Mutating a minibinder against an archaeal peptidase

The target is a peptidase from Candidatus Bathyarchaeota, possibly a single domain of it.

Target sequence: MSDKLVVEVPSNILETIYAGAKELYPRESFLLLRGKKSKGRIKINDLLLAPFAAHGHGEVHFNPYMFTGDFSLVGTVHSHPSGNITPSHVDMNYFFGRVLMIVGPPFEGKDCIAAYDSNAETVSIEITAPVQCGDEEFY

Starting minibinder, 64 residues: PPPLPPTPEDRRWFLELGEAVMREAGVSEGEFRRLRREFAEALDEIDDINSAMAVFAQFYKRVN

Structure prediction before any mutation:
């Protein structure tokens, strides 16, 4: 196992990744990961929906400002409907940034996600508590 | 079934993503124009949207 990098995934972001993958199943889901790198850690903080991933399941919201500000891509996440969450040779052709994450059915818990570096070596995942939890109060 | 070909909106999305990548990397104005043109040409030659990600990944590596 590679222990050069640790990727931190806030639980609300993981839940969002899983929800999108479930909705698209058995079609493949695909998202870009935004975050920050420091001291061998990648801290995921946002998701960016690619246009082709939204075909047939929603509309891509083109916002001229979505690529401005503190922009930092750190990698990608996509689903393998088969449940085999190891990267294929083709998956590595998509690799950029620091980390490639793969999710598989049943898209829940900590065992349905894996992360890999540019050499397809496993990267440790740390699921963190959300700073801004997704539980909304509607009063 | 095979992935759909890129739409004009997909192409614009990838081009704007590529521009953001180049701005973050601080490339010179001349390199910005050249890399953008080459990236746009590569995007125009693909048959499907999955190839667009491979083209972007290669572009990202050239910039970074």
């Amino acid at each position: 196992m590679s222990d050069k990098l640790v990727v931190e995934v806030p639980s609300n972001i993981l839940e969002t990744i899983y929800a999108g993958a479930k909705e698209l199943y058995p079609r493949e889901s695909f998202l870009l990961l935004r975050g920050k790198k420091s001291k061998g850690r990648i801290k995921i903080n946002d998701l960016l929906l690619a246009p082709f991933a939204a075909h047939g399941h929603g509309e891509v919201h083109f916002n001229p400002y979505m690529f401005t500000g503190d922009f930092s891509l750190v990698g990608t996440v996509h689903s393998h409907p088969s449940g085999n969450i190891t990267p294929s040779h083709v998956d590595m052709n998509y690799f950029f940034g620091r980390v490639l994450m793969i999710v598989g059915p049943p898209f829940e818990g900590k065992d349905c996600i894996a992360a890999y570096d540019s050499n397809a070596e496993t990267v440790s995942i740390e699921i963190t508590a959300p700073v801004q939890c997704g539980d909304e109060e509607f009063y | 079934p095979p992935p759909l070909p890129p739409t004009p909106e997909d192409r614009r999305w990838f081009l704007e993503l590529g521009e953001a990548v180049m701005r973050e990397a601080g490339v010179s104005e001349g390199e910005f124009r050249r890399l953008r043109r080459e990236f746009a040409e590569a995007l125009d030659e693909i048959d499907d949207i999955n190839s667009a990600m491979a083209v972007f990944a290669q572009f990202y590596k050239r910039v970074n």

Every structure and every change in binding described here is a computer prediction, and none has been measured at the bench.

The first mutant combines W13M in the binder's first helix with F56W in its third, and is computed to be unfavorable. In the starting design, W13 lies against the target's L32, A50, P51, M66 and F67, while F56 meets the target's L73 and F96. Methionine gives up a broad ring at one hydrophobic patch, and tryptophan adds bulk at the other. The mutant has no reliable predicted placement, and either mutation could be responsible.

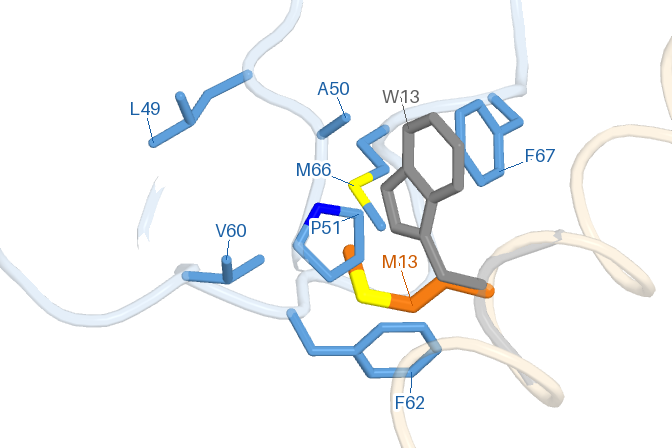
W13M overlaid on the earlier pose, with the old side chain in gray, the new one in orange, and target residues including A50, P51 and F67 in blue. Throughout, dashed lines are the polar contacts of just the one model drawn; the text counts only contacts that most of the models share.

Pairing D10L with F56V is also computed to be unfavorable. The binder's D10, in the first helix, only grazes the target's P51, F52 and H55. Leucine removes its charge, while valine at 56 has much less reach toward the target's L73 and F96. The modelled complex is too uncertain to show which matters.

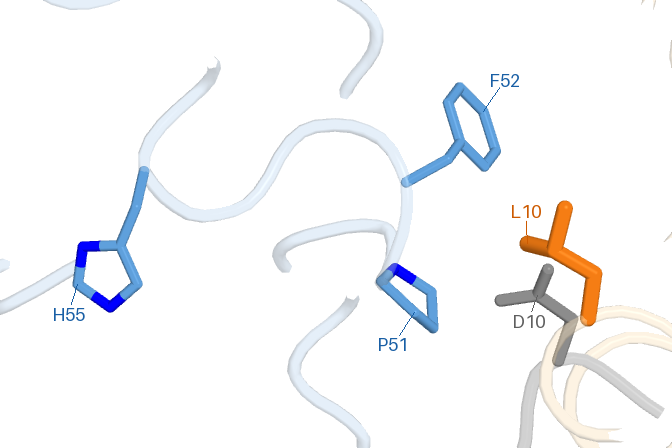
D10L beside the target's P51, F52 and H55.

Y60W, in the third helix, is computed to be neutral. Tyrosine and tryptophan both rest on the target's F96 and G97, so either ring seems to serve in this setting. The starting sequence remains the best design so far.

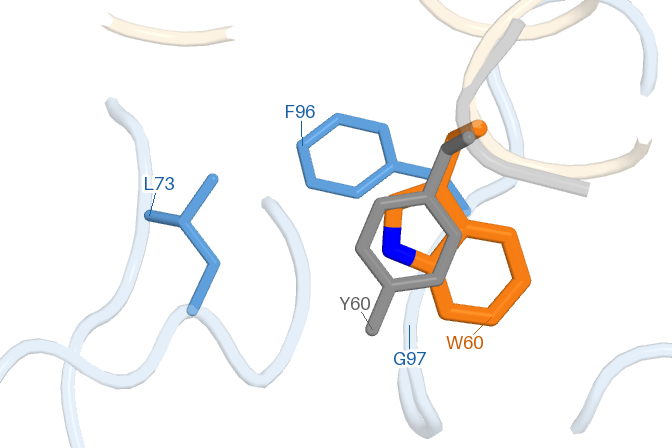
Y60W with the target's L73, F96 and G97.

For E24S, the computed effect is negligible. This first-helix glutamate brushes the target's F71 and S72, and the shorter serine makes no lasting contact. The binder's W13 picks up the target's F62 without apparent benefit, and the mutation is not kept.

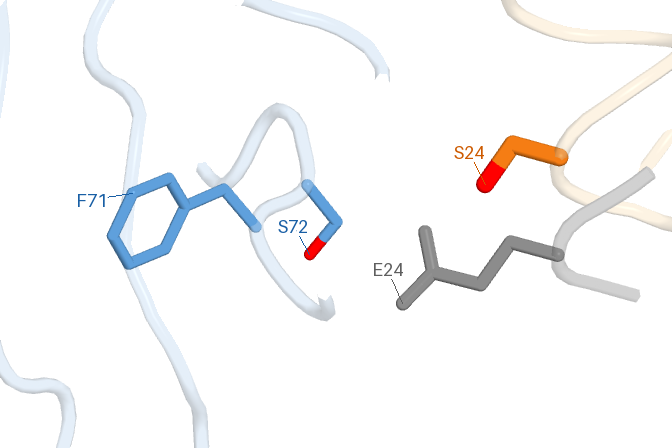
E24S near the target's F71 and S72.

A mutant carrying E16D and F56Y is computed to be unfavorable. The binder's E16 runs along the target's F62 and F67, and aspartate keeps its charge on a shorter stem. Tyrosine at 56 brings a hydroxyl to a ring that sits among nonpolar groups. Either could hurt, but the new contacts cannot be predicted with confidence.

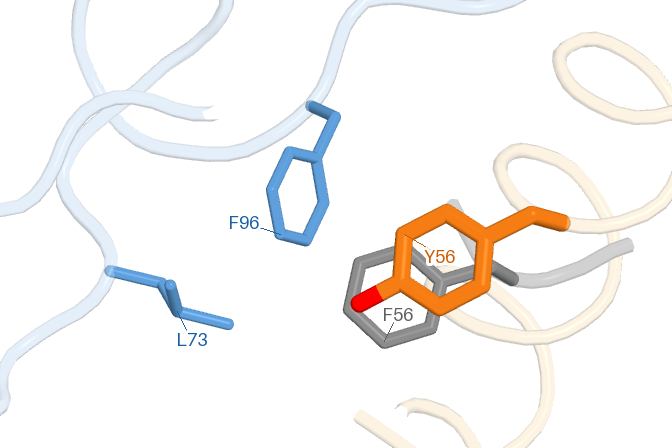
F56Y next to the target's L73 and F96.

On its own, F56Q is computed to be unfavorable too. A flexible polar amide replaces the ring that touched the target's L73 and F96, and the binder no longer settles into a clear position. With no second mutation involved, this suggests that the patch needs a hydrophobic partner.

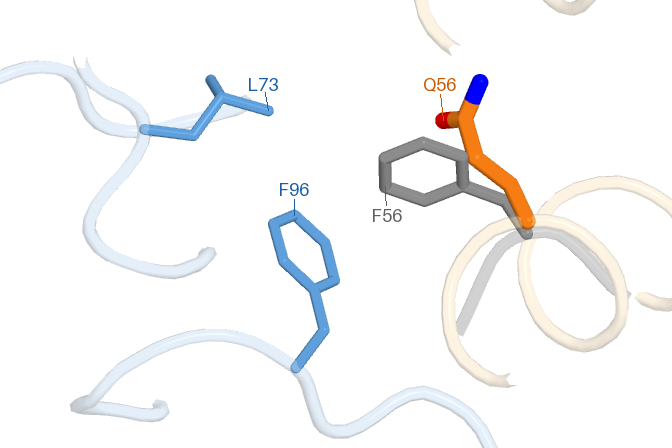
F56Q overlaid on the earlier pose, with the target's L73 and F96.

Reversing a charge in the second helix with E45R is computed to make little difference. Neither side chain keeps up any contact with the target, which probably explains the indifference. The binder keeps E45.

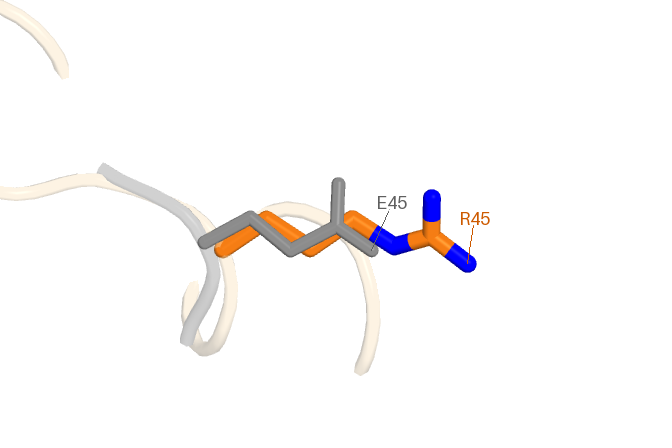
E45R, with no target residue close enough to draw.

L17V, in the first helix, is computed to be favorable. Leucine touches the target's F67, F71 and L73, whereas the smaller valine reaches only F71. Other contacts shift as well: the binder's W13 trades the target's F67 for F62, its P1 meets the target's P26, and the backbone of its P2 hydrogen bonds to the target's R27. Less bulk at 17 may let the whole binder sit differently, making up for the local losses. This mutant becomes the best design so far.

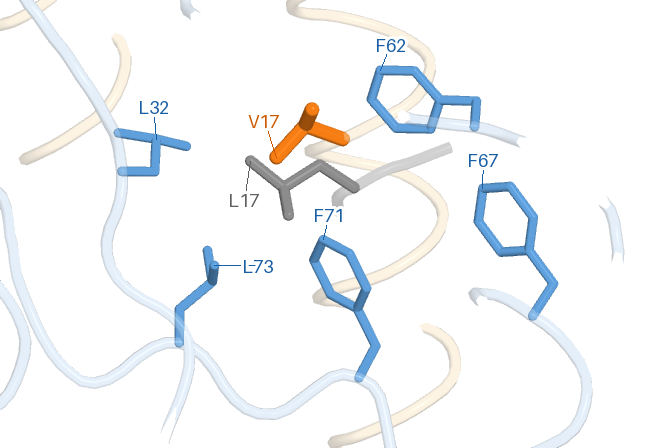
L17V among the target's L32, F62, F67, F71 and L73.

Tried again with V17 in place, Y60W is computed to be unfavorable. The tyrosine now lies against the target's L73 and F96, and replacing it leaves the binding mode uncertain. The same mutation was neutral earlier, so the adjusted interface may have less room for a larger ring. Tolerance in one design need not carry over to the next.

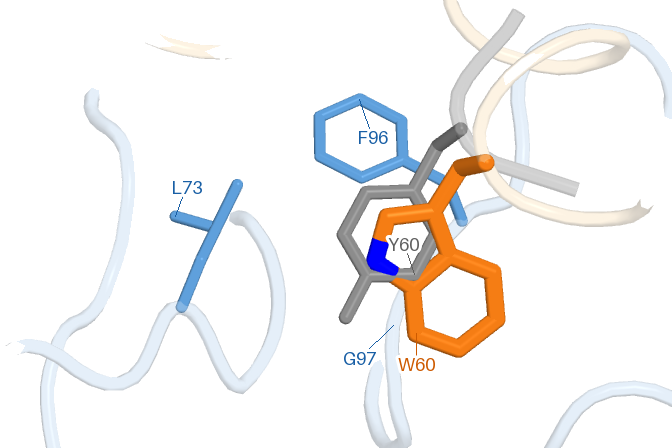
Y60W alongside the target's L73, F96 and G97.

D48H, in the loop before the third helix, is computed to be strongly unfavorable. The aspartate only skims the target's F52, which does not explain why the mutant loses a dependable fit. Aspartates often cap the start of a helix, so one possibility is that D48 supports the binder's own shape.

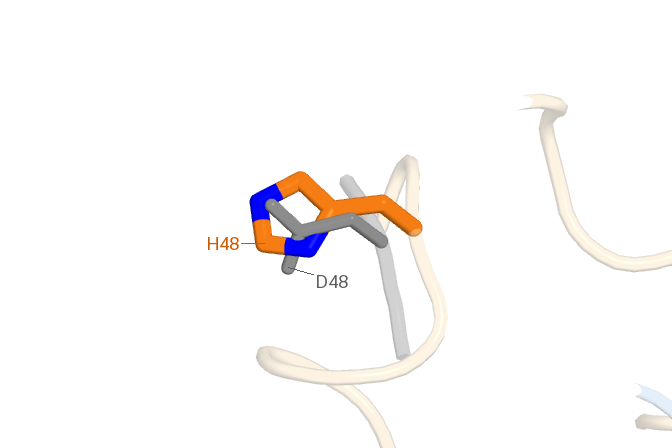
D48H, with no target residue near enough to appear.

The computed result for D44N is essentially unchanged. Neither residue at this second-helix position holds on to the target. The hydrogen bond from the binder's P2 to the target's R27 disappears, suggesting that it is dispensable. The mutation is not carried forward.

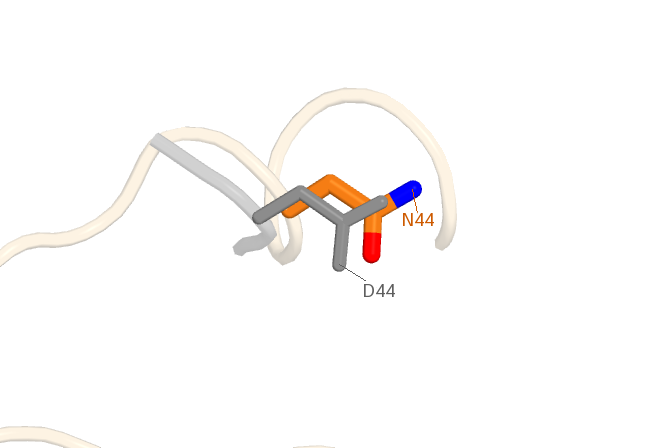
D44N, with no target residue within drawing range.

Together, L4G and M53I are computed to be very unfavorable. L4, in the binder's opening loop, leans on the target's R27, and M53, in the third helix, reaches the target's F30, L32 and Y94. Glycine removes a side chain and loosens the loop, while branched isoleucine cannot extend as methionine does. No trustworthy complex emerges, and the two effects cannot be separated.

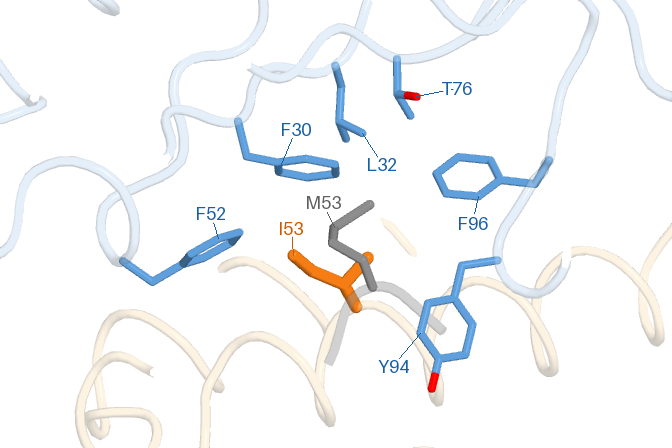
M53I amid target residues including F30, L32 and Y94.

E16V is computed to be unfavorable by a wide margin. The glutamate lies against the target's F62, and with valine the binder's placement becomes unclear. A hydrophobic residue might seem a natural neighbor for that ring, but valine is shorter and less suited to a helix. Reach or helix stability may count for more here.

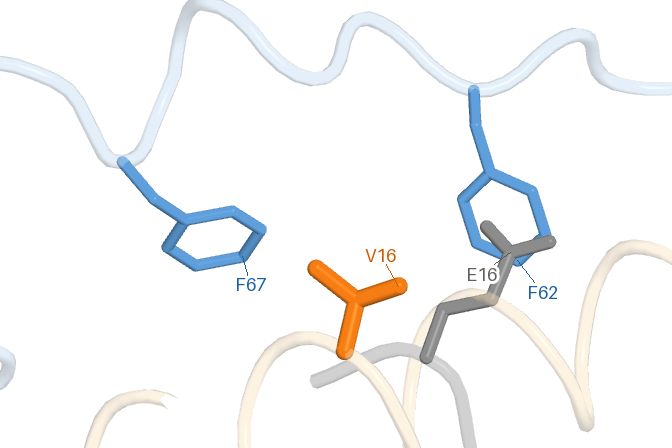
E16V beside the target's F62 and F67.

One turn along the same helix, A20V is computed to be unfavorable. Alanine touches both F67 and F71 on the target, but valine retains only F67. Since the bigger side chain loses a partner, its extra methyl groups may be holding the surfaces apart.

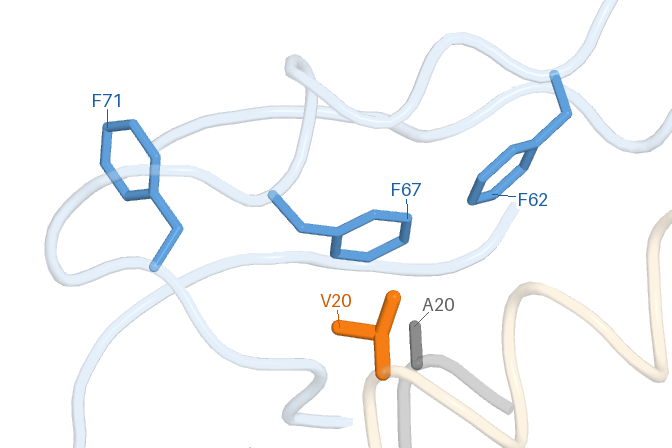
A20V with the target's F62, F67 and F71.

The combination of D10R and V17M is computed to be highly unfavorable. In the best design so far, D10 sits against the target's P51 and F52 and hydrogen bonds to the F52 backbone. Arginine's side chain cannot accept such a bond, and methionine puts bulk back where V17 meets the target's F71. Both are plausible causes, though the mutant's structure is too doubtful to confirm either.

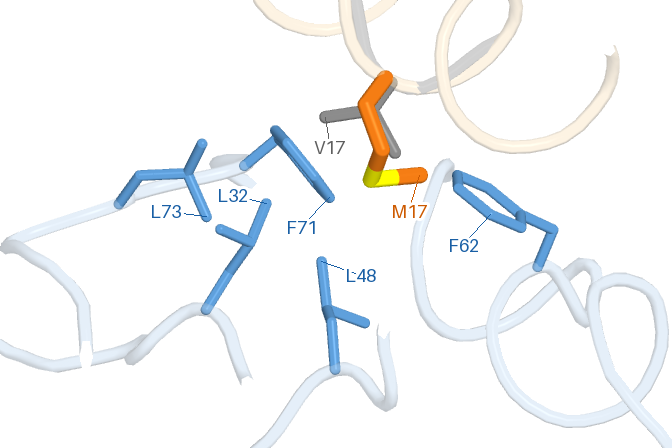
V17M overlaid on the earlier pose, with target residues including L48, F62 and F71.

At the binder's tip, P1E is computed to be unfavorable. Proline contacts the target's P26 and R27, while glutamate keeps only R27, and the binder's P2 loses its hydrogen bond. That bond vanished harmlessly with D44N, so losing the proline ring seems the likelier cause. A negative charge beside the arginine apparently does not compensate.

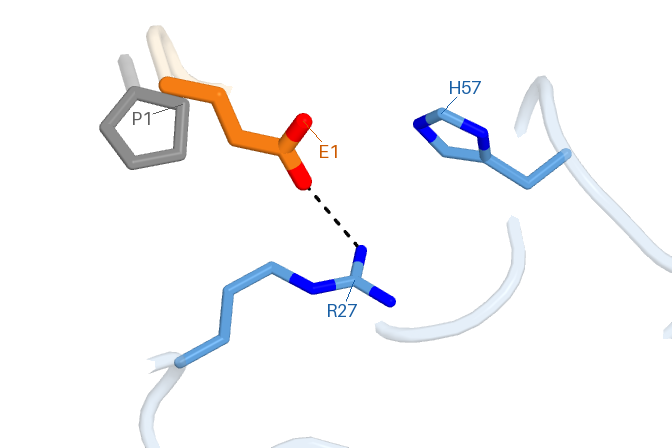
P1E with the old binder overlaid on the new pose, near the target's R27 and H57.

A40K with N50P is computed to be strongly favorable. Position 40, in the second helix, has no lasting target contact before or after. At the start of the third helix, N50 lightly touches the target's E28, F30 and Y94, whereas proline settles against Y94. Proline suits a helix's first turn and offers a nonpolar face to aromatic rings, which makes it a tempting explanation, but neither mutation is tested alone.

The changes spread across the interface. The binder's E9, W13 and V17 gain the target's P51, F52 and L48, respectively, while its A20, I49 and M53 lose the target's F67, F30 and L32. Both mutations join L17V in the best design so far.

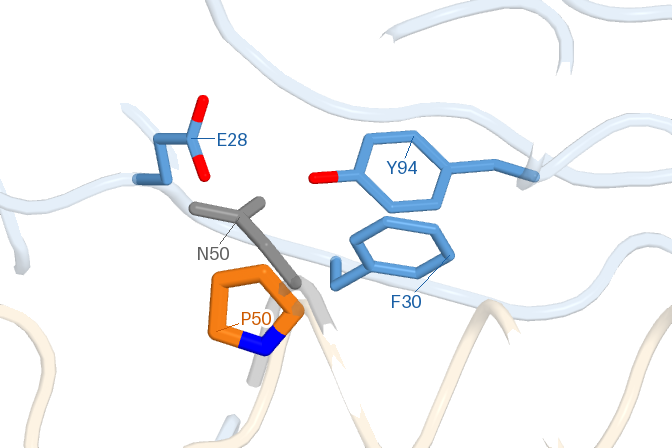
N50P near the target's E28, F30 and Y94.

Introducing V17L and Y60H together is computed to be markedly unfavorable. V17 now contacts the target's L48 and F62, while Y60 rests on the target's F96 and G97 and hydrogen bonds to its L73 backbone. Leucine restores the bulk removed earlier, and histidine may be too short to make tyrosine's bond. The prediction gives no firm arrangement, and the share of each mutation is unknown.

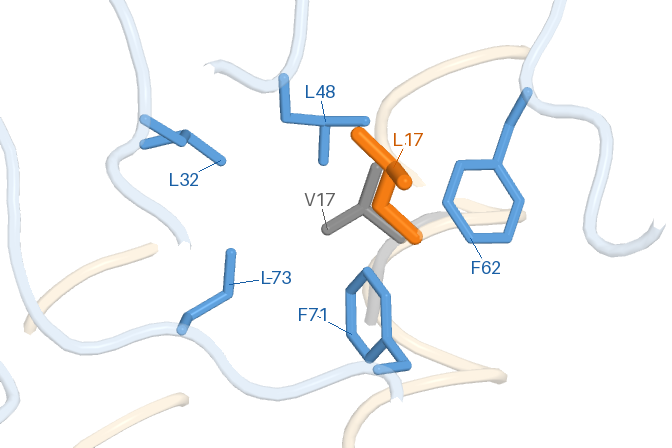
V17L overlaid on the earlier pose, with target residues including L48, F62 and L73.

With E9Y and A20Y, the change is computed to be strongly unfavorable. In the first helix, E9 touches the target's P51, and A20 fits against the target's F62 and F71. The mutant cannot be placed reliably. Crowding at 20 would agree with the A20V result, although the tyrosine at 9 may also contribute.

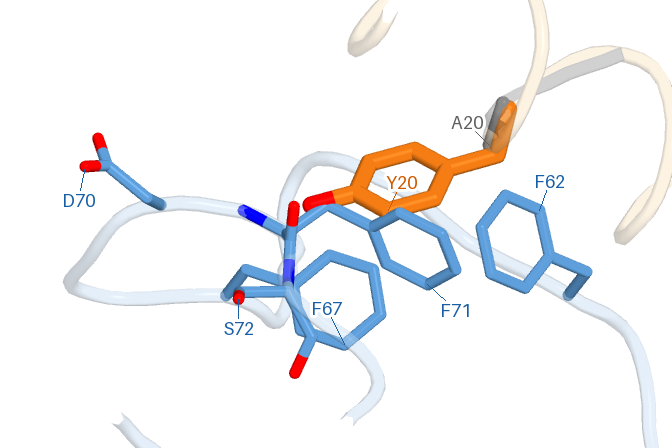
A20Y overlaid on the earlier pose, with target residues including F62, F67 and F71.

The best design overall carries L17V, A40K and N50P. It is computed to be far more favorable than the start, and its interface is predicted with confidence.

Final sequence: PPPLPPTPEDRRWFLEVGEAVMREAGVSEGEFRRLRREFKEALDEIDDIPSAMAVFAQFYKRVN

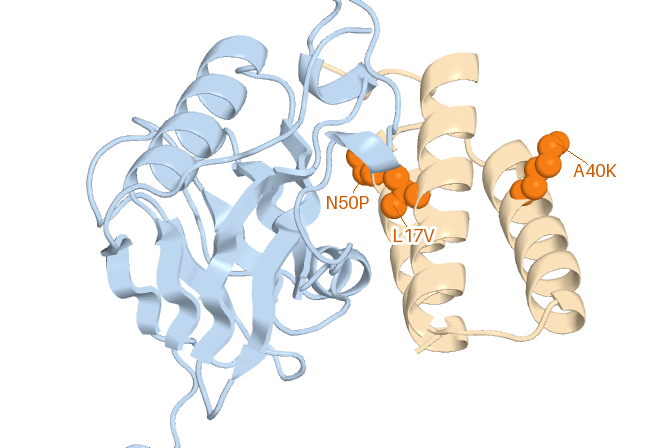
The whole final complex, with the target in pale blue, the binder in pale orange, and side chains that differ from the start as orange spheres.

The predictions favor a binder that covers this target's aromatic and leucine-rich surface with its first and third helices. On the first, W13 spreads a large ring over the target's L32 and L48 through F52, and hydrogen bonds to the L49 backbone. D10 supplies an acceptor for the target's F52 backbone, while F14 and the third helix's I49 contact the same residue. Facing the target's L48, F62 and F71, small side chains do best: valine over leucine at 17, and alanine over valine at 20. At 16, the longer glutamate is preferred to valine.

On the third helix, the favored design sets P50 and M53 against the target's Y94, and a hydrophobic F56 against its L32, L73 and F96. Y60 combines ring contact with a hydrogen bond to the target's backbone. In the binder's loops, the predictions support keeping P1 and D48.

They argue against a polar amide at 56, extra bulk at 17 or 20, and tryptophan at 60 once V17 is present. Changing the charge at 24, 44 or 45 offers no computed gain. Although the surface is hydrophobic, close fit appears to matter more than adding larger or oilier side chains.